# Editing a minibinder against a STICHEL domain protein

The target is a bacterial STICHEL DnaA-N-like alpha-beta domain-containing protein.

Target sequence: MPSQSFVQLELPLINQKNNLYKQVEEAIQNMLDLTWQCVLGHISERTTKELMRQHGKLVAINDSQAVIRLSSVPVLRIANKKLPDVEAAFRQAFGCSIKVNLEV

Starting binder: MEFIYDSIIEAIKEGIENKEELEAILEEVEKQRKKGAKTKLDKFWGKQLVELIESLLKTLEEEEESS

Co-folded model of the target and the binder:
């Protein structure tokens, strides 16, 4: 018997809890992704929009701050120069002032 | 940094297999939503959390019916 059939017999109990945690993780990631897509749509400067679309990912947000992860240090340095464009997009999308923090 | 709804997300994870705990969390989220959202962001995330908890409860109910 292949080991896969044996693993399936043991997986139902572990997979129920892991499946539920995966469901939560996926929902939170989807909520962050949808939030990020809304912000991207409000970036008016085309070069900034494309930079953030290709290289940025929203990883955390609250009502005063957001954290965006960039793909590399060189990209982060460019994005730092564009922060006013990005912060304006958050303000337009959600109606509140959100400070944007960048990380790699 | 305090993430939006961090304490509710942690409570969901702690009660992840407990229907009564998830139902209590859902009731609390709905209560906070009725008080009024401060921002469009709060409103959006509040709605998404309700949908998540309802989906978790449905998953738990389906697993019980299958066993």

Every structure and outcome here is a computed view of the interface, and none comes from a laboratory measurement.

1. With the starting binder as our template, what follows from the loop edit K40A plus L41F, F44Y and L49Q in helix 3? This mutant is predicted to weaken binding. F41 adds contacts with target N62 and D63, but Y44 only grazes target L34, and Q49 gives up leucine's contact with target M31. A polar amide may suit that greasy neighbour poorly, though no edit can be blamed alone.

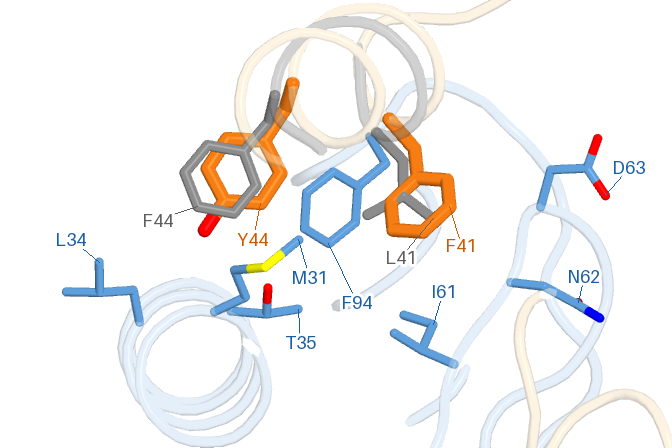
Binder edits L41F and F44Y near target L34, I61 and F94, with old side chains gray, new ones orange and target residues blue. Throughout, dashed lines are the polar contacts of just the one model drawn; the text follows the consensus of the predictions, so the two can differ.

2. What about K13R in helix 1, I16G in the following loop, and Q48E and L56F in helix 3? Together they are predicted to weaken binding greatly. R13 trades contacts with target Y21 and V24 for a salt bridge to E25, while G16 loses isoleucine's packing against target L20 and Y21. E48 and F56 keep their partners, so uncovering the target's Y21 is one plausible cost.

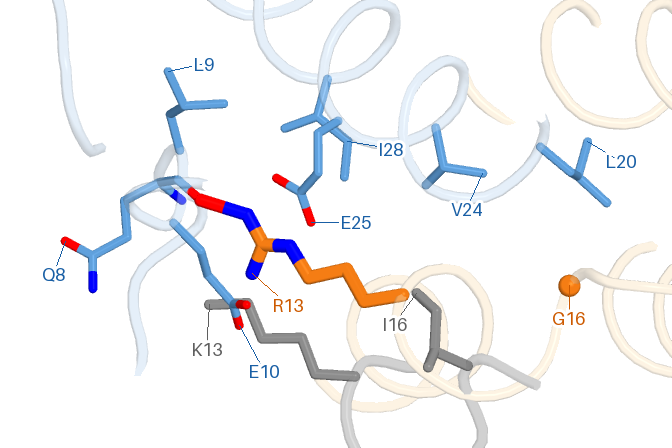
Binder edits K13R and I16G, with target L20, V24 and E25.

3. How does the template respond to I9V in helix 1? The edit is predicted to weaken binding. Valine still meets target I28, but binder M1 loses target A60 and I61, and binder K13 loses a backbone hydrogen bond to target Y21. One carbon smaller, valine may fill the space less snugly.

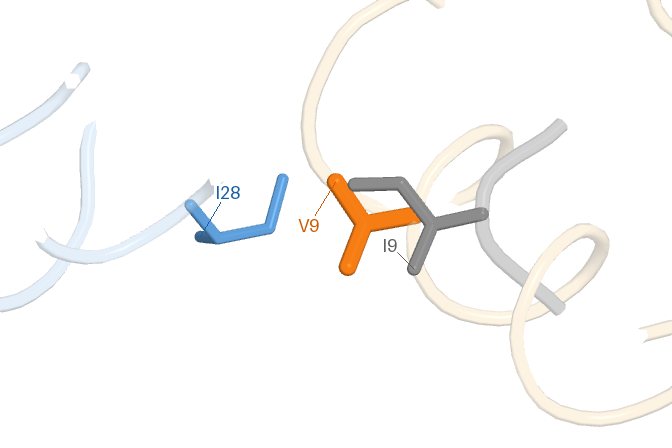
Binder edit I9V beside target I28.

4. Suppose the only edit is L41K, early in helix 3: what then? Predicted binding weakens. Leucine rests against target I61 and F94; lysine keeps F94 and forms a salt bridge with target D63, but leaves I61. Binder M1 also loses contacts. The new charge pair apparently does not repay the lost hydrophobic packing.

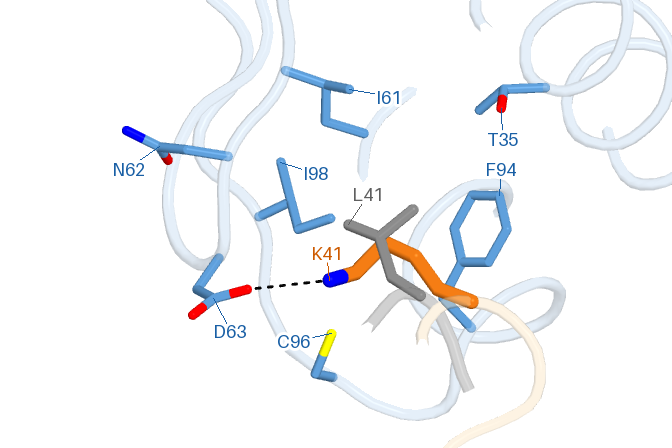
Binder edit L41K among target I61, D63 and F94.

5. Where do the N-terminal edits M1E and F3E lead, joined by I9M in helix 1 and E63R in helix 3? They are predicted to weaken binding severely. In the template, M1 and F3 cover the target strand around A60, I9 meets target I28, and E63 meets target Q16. The mutant cannot be placed reliably, so its contacts are unknown. Putting acids in place of the hydrophobic strand contacts is a possible cause.

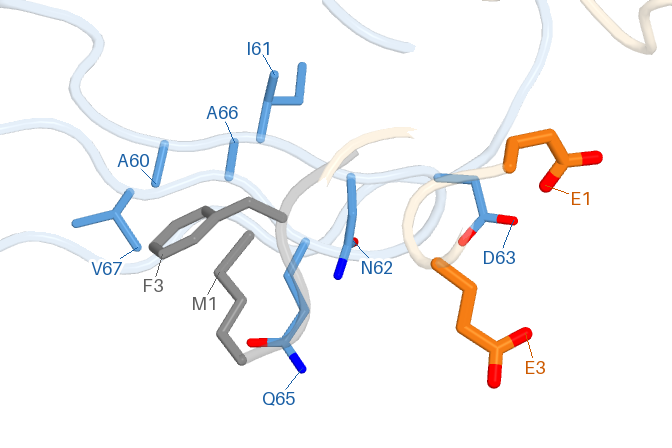
Binder edits M1E and F3E laid onto the template's pose, near target A60, I61 and N62.

6. What does Q48F do in helix 3? It is predicted to strengthen binding greatly, and this mutant becomes the template. Glutamine lies against target M31 alone, whereas phenylalanine spans A27, I28 and M31. Binder F44 also gains target T35, while binder L52 cedes target A27. This face of the target helix is nonpolar, and a broad ring probably covers it better than an amide can.

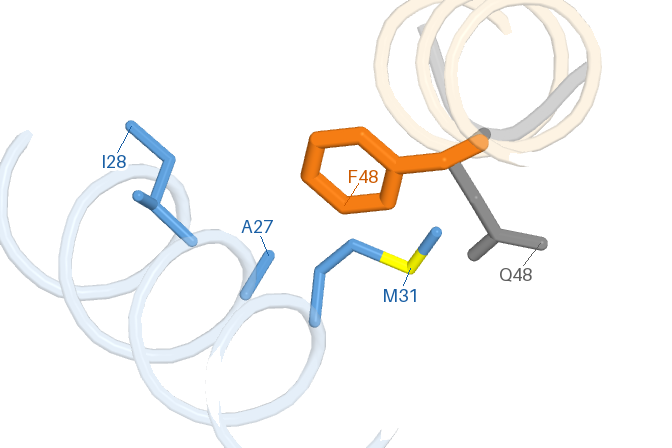
Binder edit Q48F with target A27, I28 and M31.

7. And L60S, toward the far end of helix 3? We expect weaker binding from this mutant. Leucine only brushes target Q16 and L20, and serine makes no lasting contact. The neighbouring binder T59, however, loses its hydrogen bond to target Q23. Serine favors helices less than leucine does, so it may unsettle this stretch.

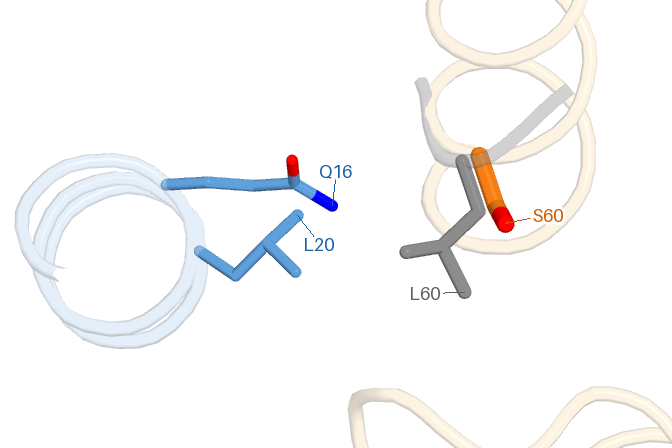
Binder edit L60S near target Q16 and L20.

8. What comes of combining the loop edit I16Q with L41Y, D42K and S55T in helix 3? The set is predicted to weaken binding sharply. The template's D42 lies near the like-charged target D63, so lysine looks reasonable there. But the other edits alter I16 against target L20 and Y21, L41 against target I61 and F94, and S55, which hydrogen-bonds to target Q23. With no dependable placement of the mutant, contacts cannot tell us which edit matters.

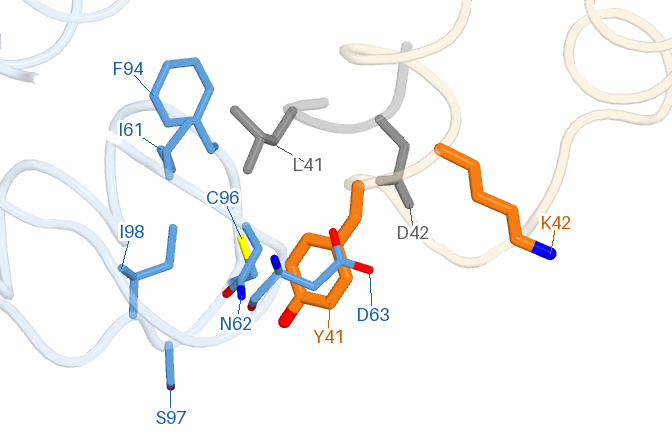
Binder edits L41Y and D42K laid onto the template's pose, beside target I61, D63 and F94.

9. How do M1S, E2R and F3S at the N-terminus fare alongside K13T in helix 1? Binding is predicted to weaken. Both serines touch target N62, but the packing on target A60 and I61 disappears, as does the backbone hydrogen bond between binder I4 and target I61. R2 makes no stable contact, and T13 keeps target Y21 without lysine's salt bridge to E25. Hydrophobic side chains may help hold the N-terminus along the target strand.

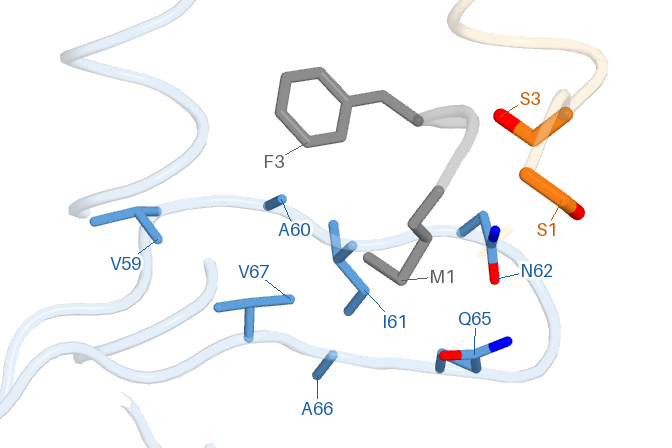
Binder edits M1S and F3S, with target A60, I61, N62 and Q65.

10. Back in helix 3, what is the effect of F48V? A large loss of binding strength is predicted. Valine retains target M31 but reaches neither A27 nor I28, and binder L52 returns to target A27. Since valine is also hydrophobic, size and reach appear to matter here, and its lower helix preference may add to the cost.

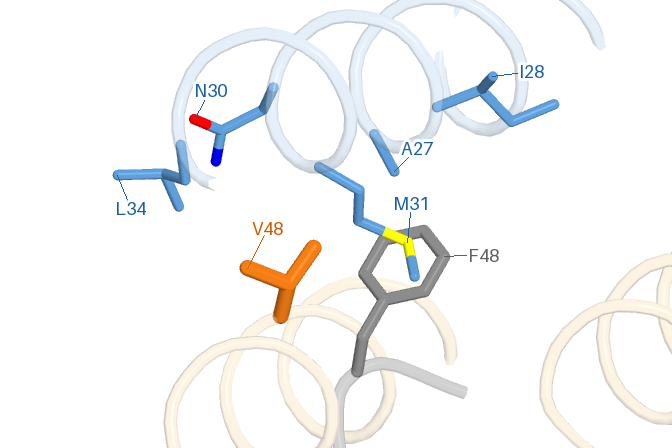
Binder edit F48V facing target A27, I28 and M31.

11. What happens with the loop edits E2H, F3L and T39S, plus F44M in helix 3? This mutant is predicted to strengthen binding and becomes the template. H2 preserves the backbone hydrogen bond to target N62, while L3 and S39 only skim their former target partners, A60 and C96. M44 keeps target M31 and exchanges L34 and T35 for F94. Flexible methionine may fit well between those hydrophobic residues, but its share of the gain is untested.

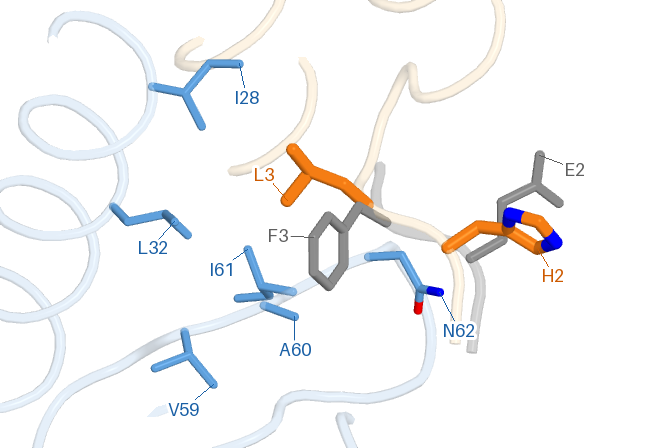
Binder edits F3L and E2H near target A60, I61 and N62.

12. What would you expect from I4T in the N-terminal loop with L41H, W45Y and F48V in helix 3? They are predicted to weaken binding greatly. The binder shifts position: T4 lacks the backbone bond to target I61, and H41 moves from target I61 and F94 to C38 and A93. Y45 still hydrogen-bonds to target T35 but loses L32 and I61, and V48 loses target I28. F48V was costly alone, so it probably contributes.

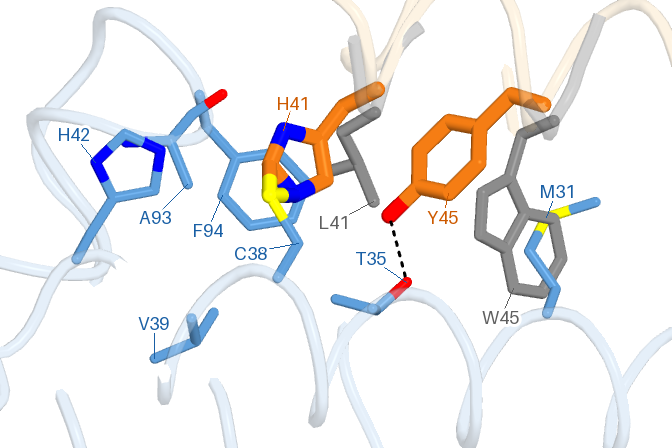
Binder edits L41H and W45Y near target M31, T35, C38 and F94, with the old binder laid onto the new pose.

13. How about K13N in helix 1, the loop edit E17Y, and W45Q and T59Y in helix 3? Predicted binding is far weaker, and no trustworthy arrangement emerges. In the template, K13 pairs with target E25, E17 touches target K17, and T59 hydrogen-bonds to target Q23. W45 lies against target M31, L32 and I61 while hydrogen-bonding to T35. Glutamine cannot supply tryptophan's broad surface, which makes W45Q a suspect, though an unproven one.

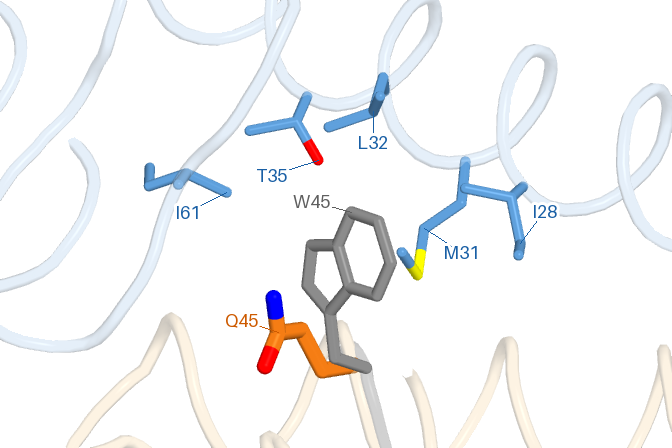
Binder edit W45Q among target M31, L32, T35 and I61.

14. What does I16M do in the loop after helix 1? It is predicted to leave binding about the same, so the template stays. Methionine keeps target L20 and Y21 and drops K17. Elsewhere, binder L3 gains target I61 while binder I9 loses target I28. The position seems to accept another hydrophobic side chain of similar size.

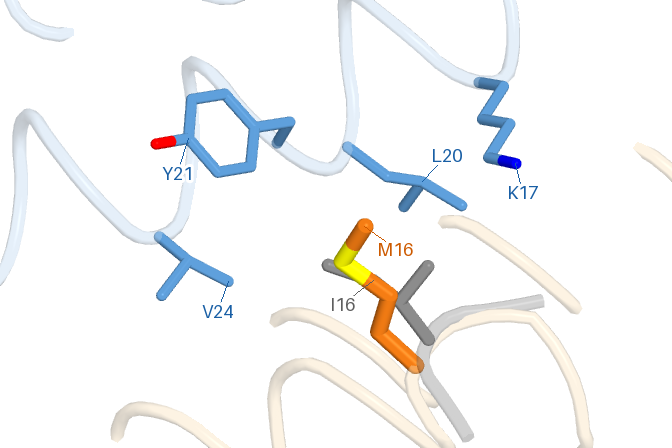
Binder edit I16M beside target K17, L20 and Y21.

15. Where does L52Y, in helix 3, leave us? Predicted binding is essentially unchanged, and the edit is not kept. Tyrosine holds leucine's contact with target V24 and adds A27. Other contacts appear too, but binder I16 and E17 lose target K17, and I16 also loses target Y21. The gains and losses may simply cancel.

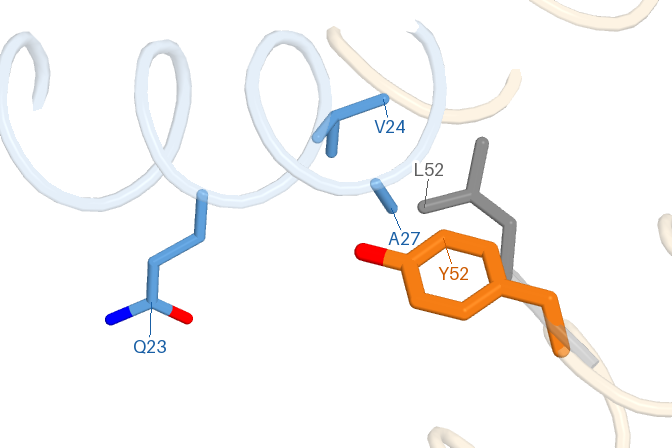
Binder edit L52Y with target Q23, V24 and A27.

16. What is the result of E17W, in the loop after helix 1? The edit is predicted to weaken binding. Glutamate touches target K17, and tryptophan extends this to target L13 and Q16. Meanwhile binder M1, I16 and W45 lose target A66, K17 and I61, respectively. Added bulk at the edge may disturb more useful packing elsewhere.

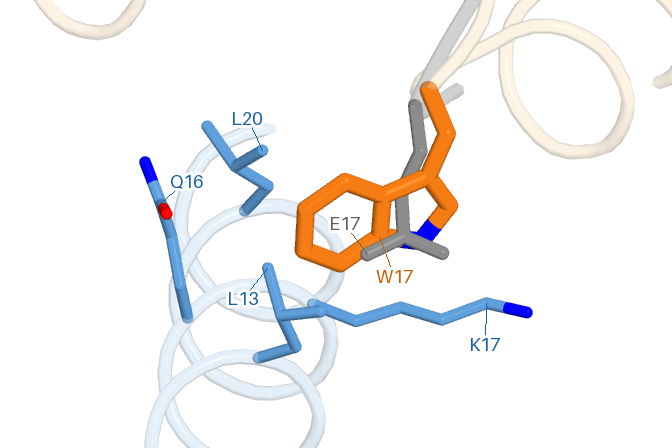
Binder edit E17W near target L13, Q16 and K17.

The best design overall is mutant 11, which carries E2H, F3L, T39S, F44M and Q48F and is predicted to bind far more strongly than the starting binder.

Final sequence: MHLIYDSIIEAIKEGIENKEELEAILEEVEKQRKKGAKSKLDKMWGKFLVELIESLLKTLEEEEESS

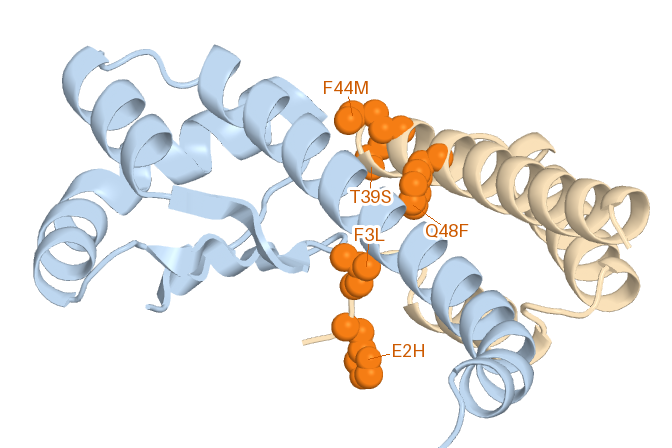
The whole final complex, with the target pale blue, the binder pale orange and side chains that differ from the start as orange spheres.

So what does this target want? The predictions favor broad hydrophobic cover of its helical face. The clearest case is phenylalanine at binder position 48, spanning target A27, I28 and M31, where glutamine and valine both do far less well. Nearby, binder L41 covers target I61 and F94, and binder W45 combines packing with a hydrogen bond to target T35. The support for W45, as for M44, comes only from combined edits.

Around that core, the favored designs keep binder M1 on the target strand and the backbone of binder I4 bonded to target I61. They have isoleucine at position 9 against target I28, and a hydrophobic residue at 16, isoleucine or methionine, against target L20 and Y21. Position 52 accepts leucine or tyrosine over target V24. Polar contacts complete the interface, with binder K13 pairing with target E25 and binder S55 and T59 hydrogen-bonding to target Q23.

On the binder, the predictions argue against shrinking positions 9 or 48 to valine, and against lysine at 41, serine at 60 or tryptophan at 17. They also suggest caution toward any new salt bridge or edge contact that comes at the expense of existing hydrophobic packing.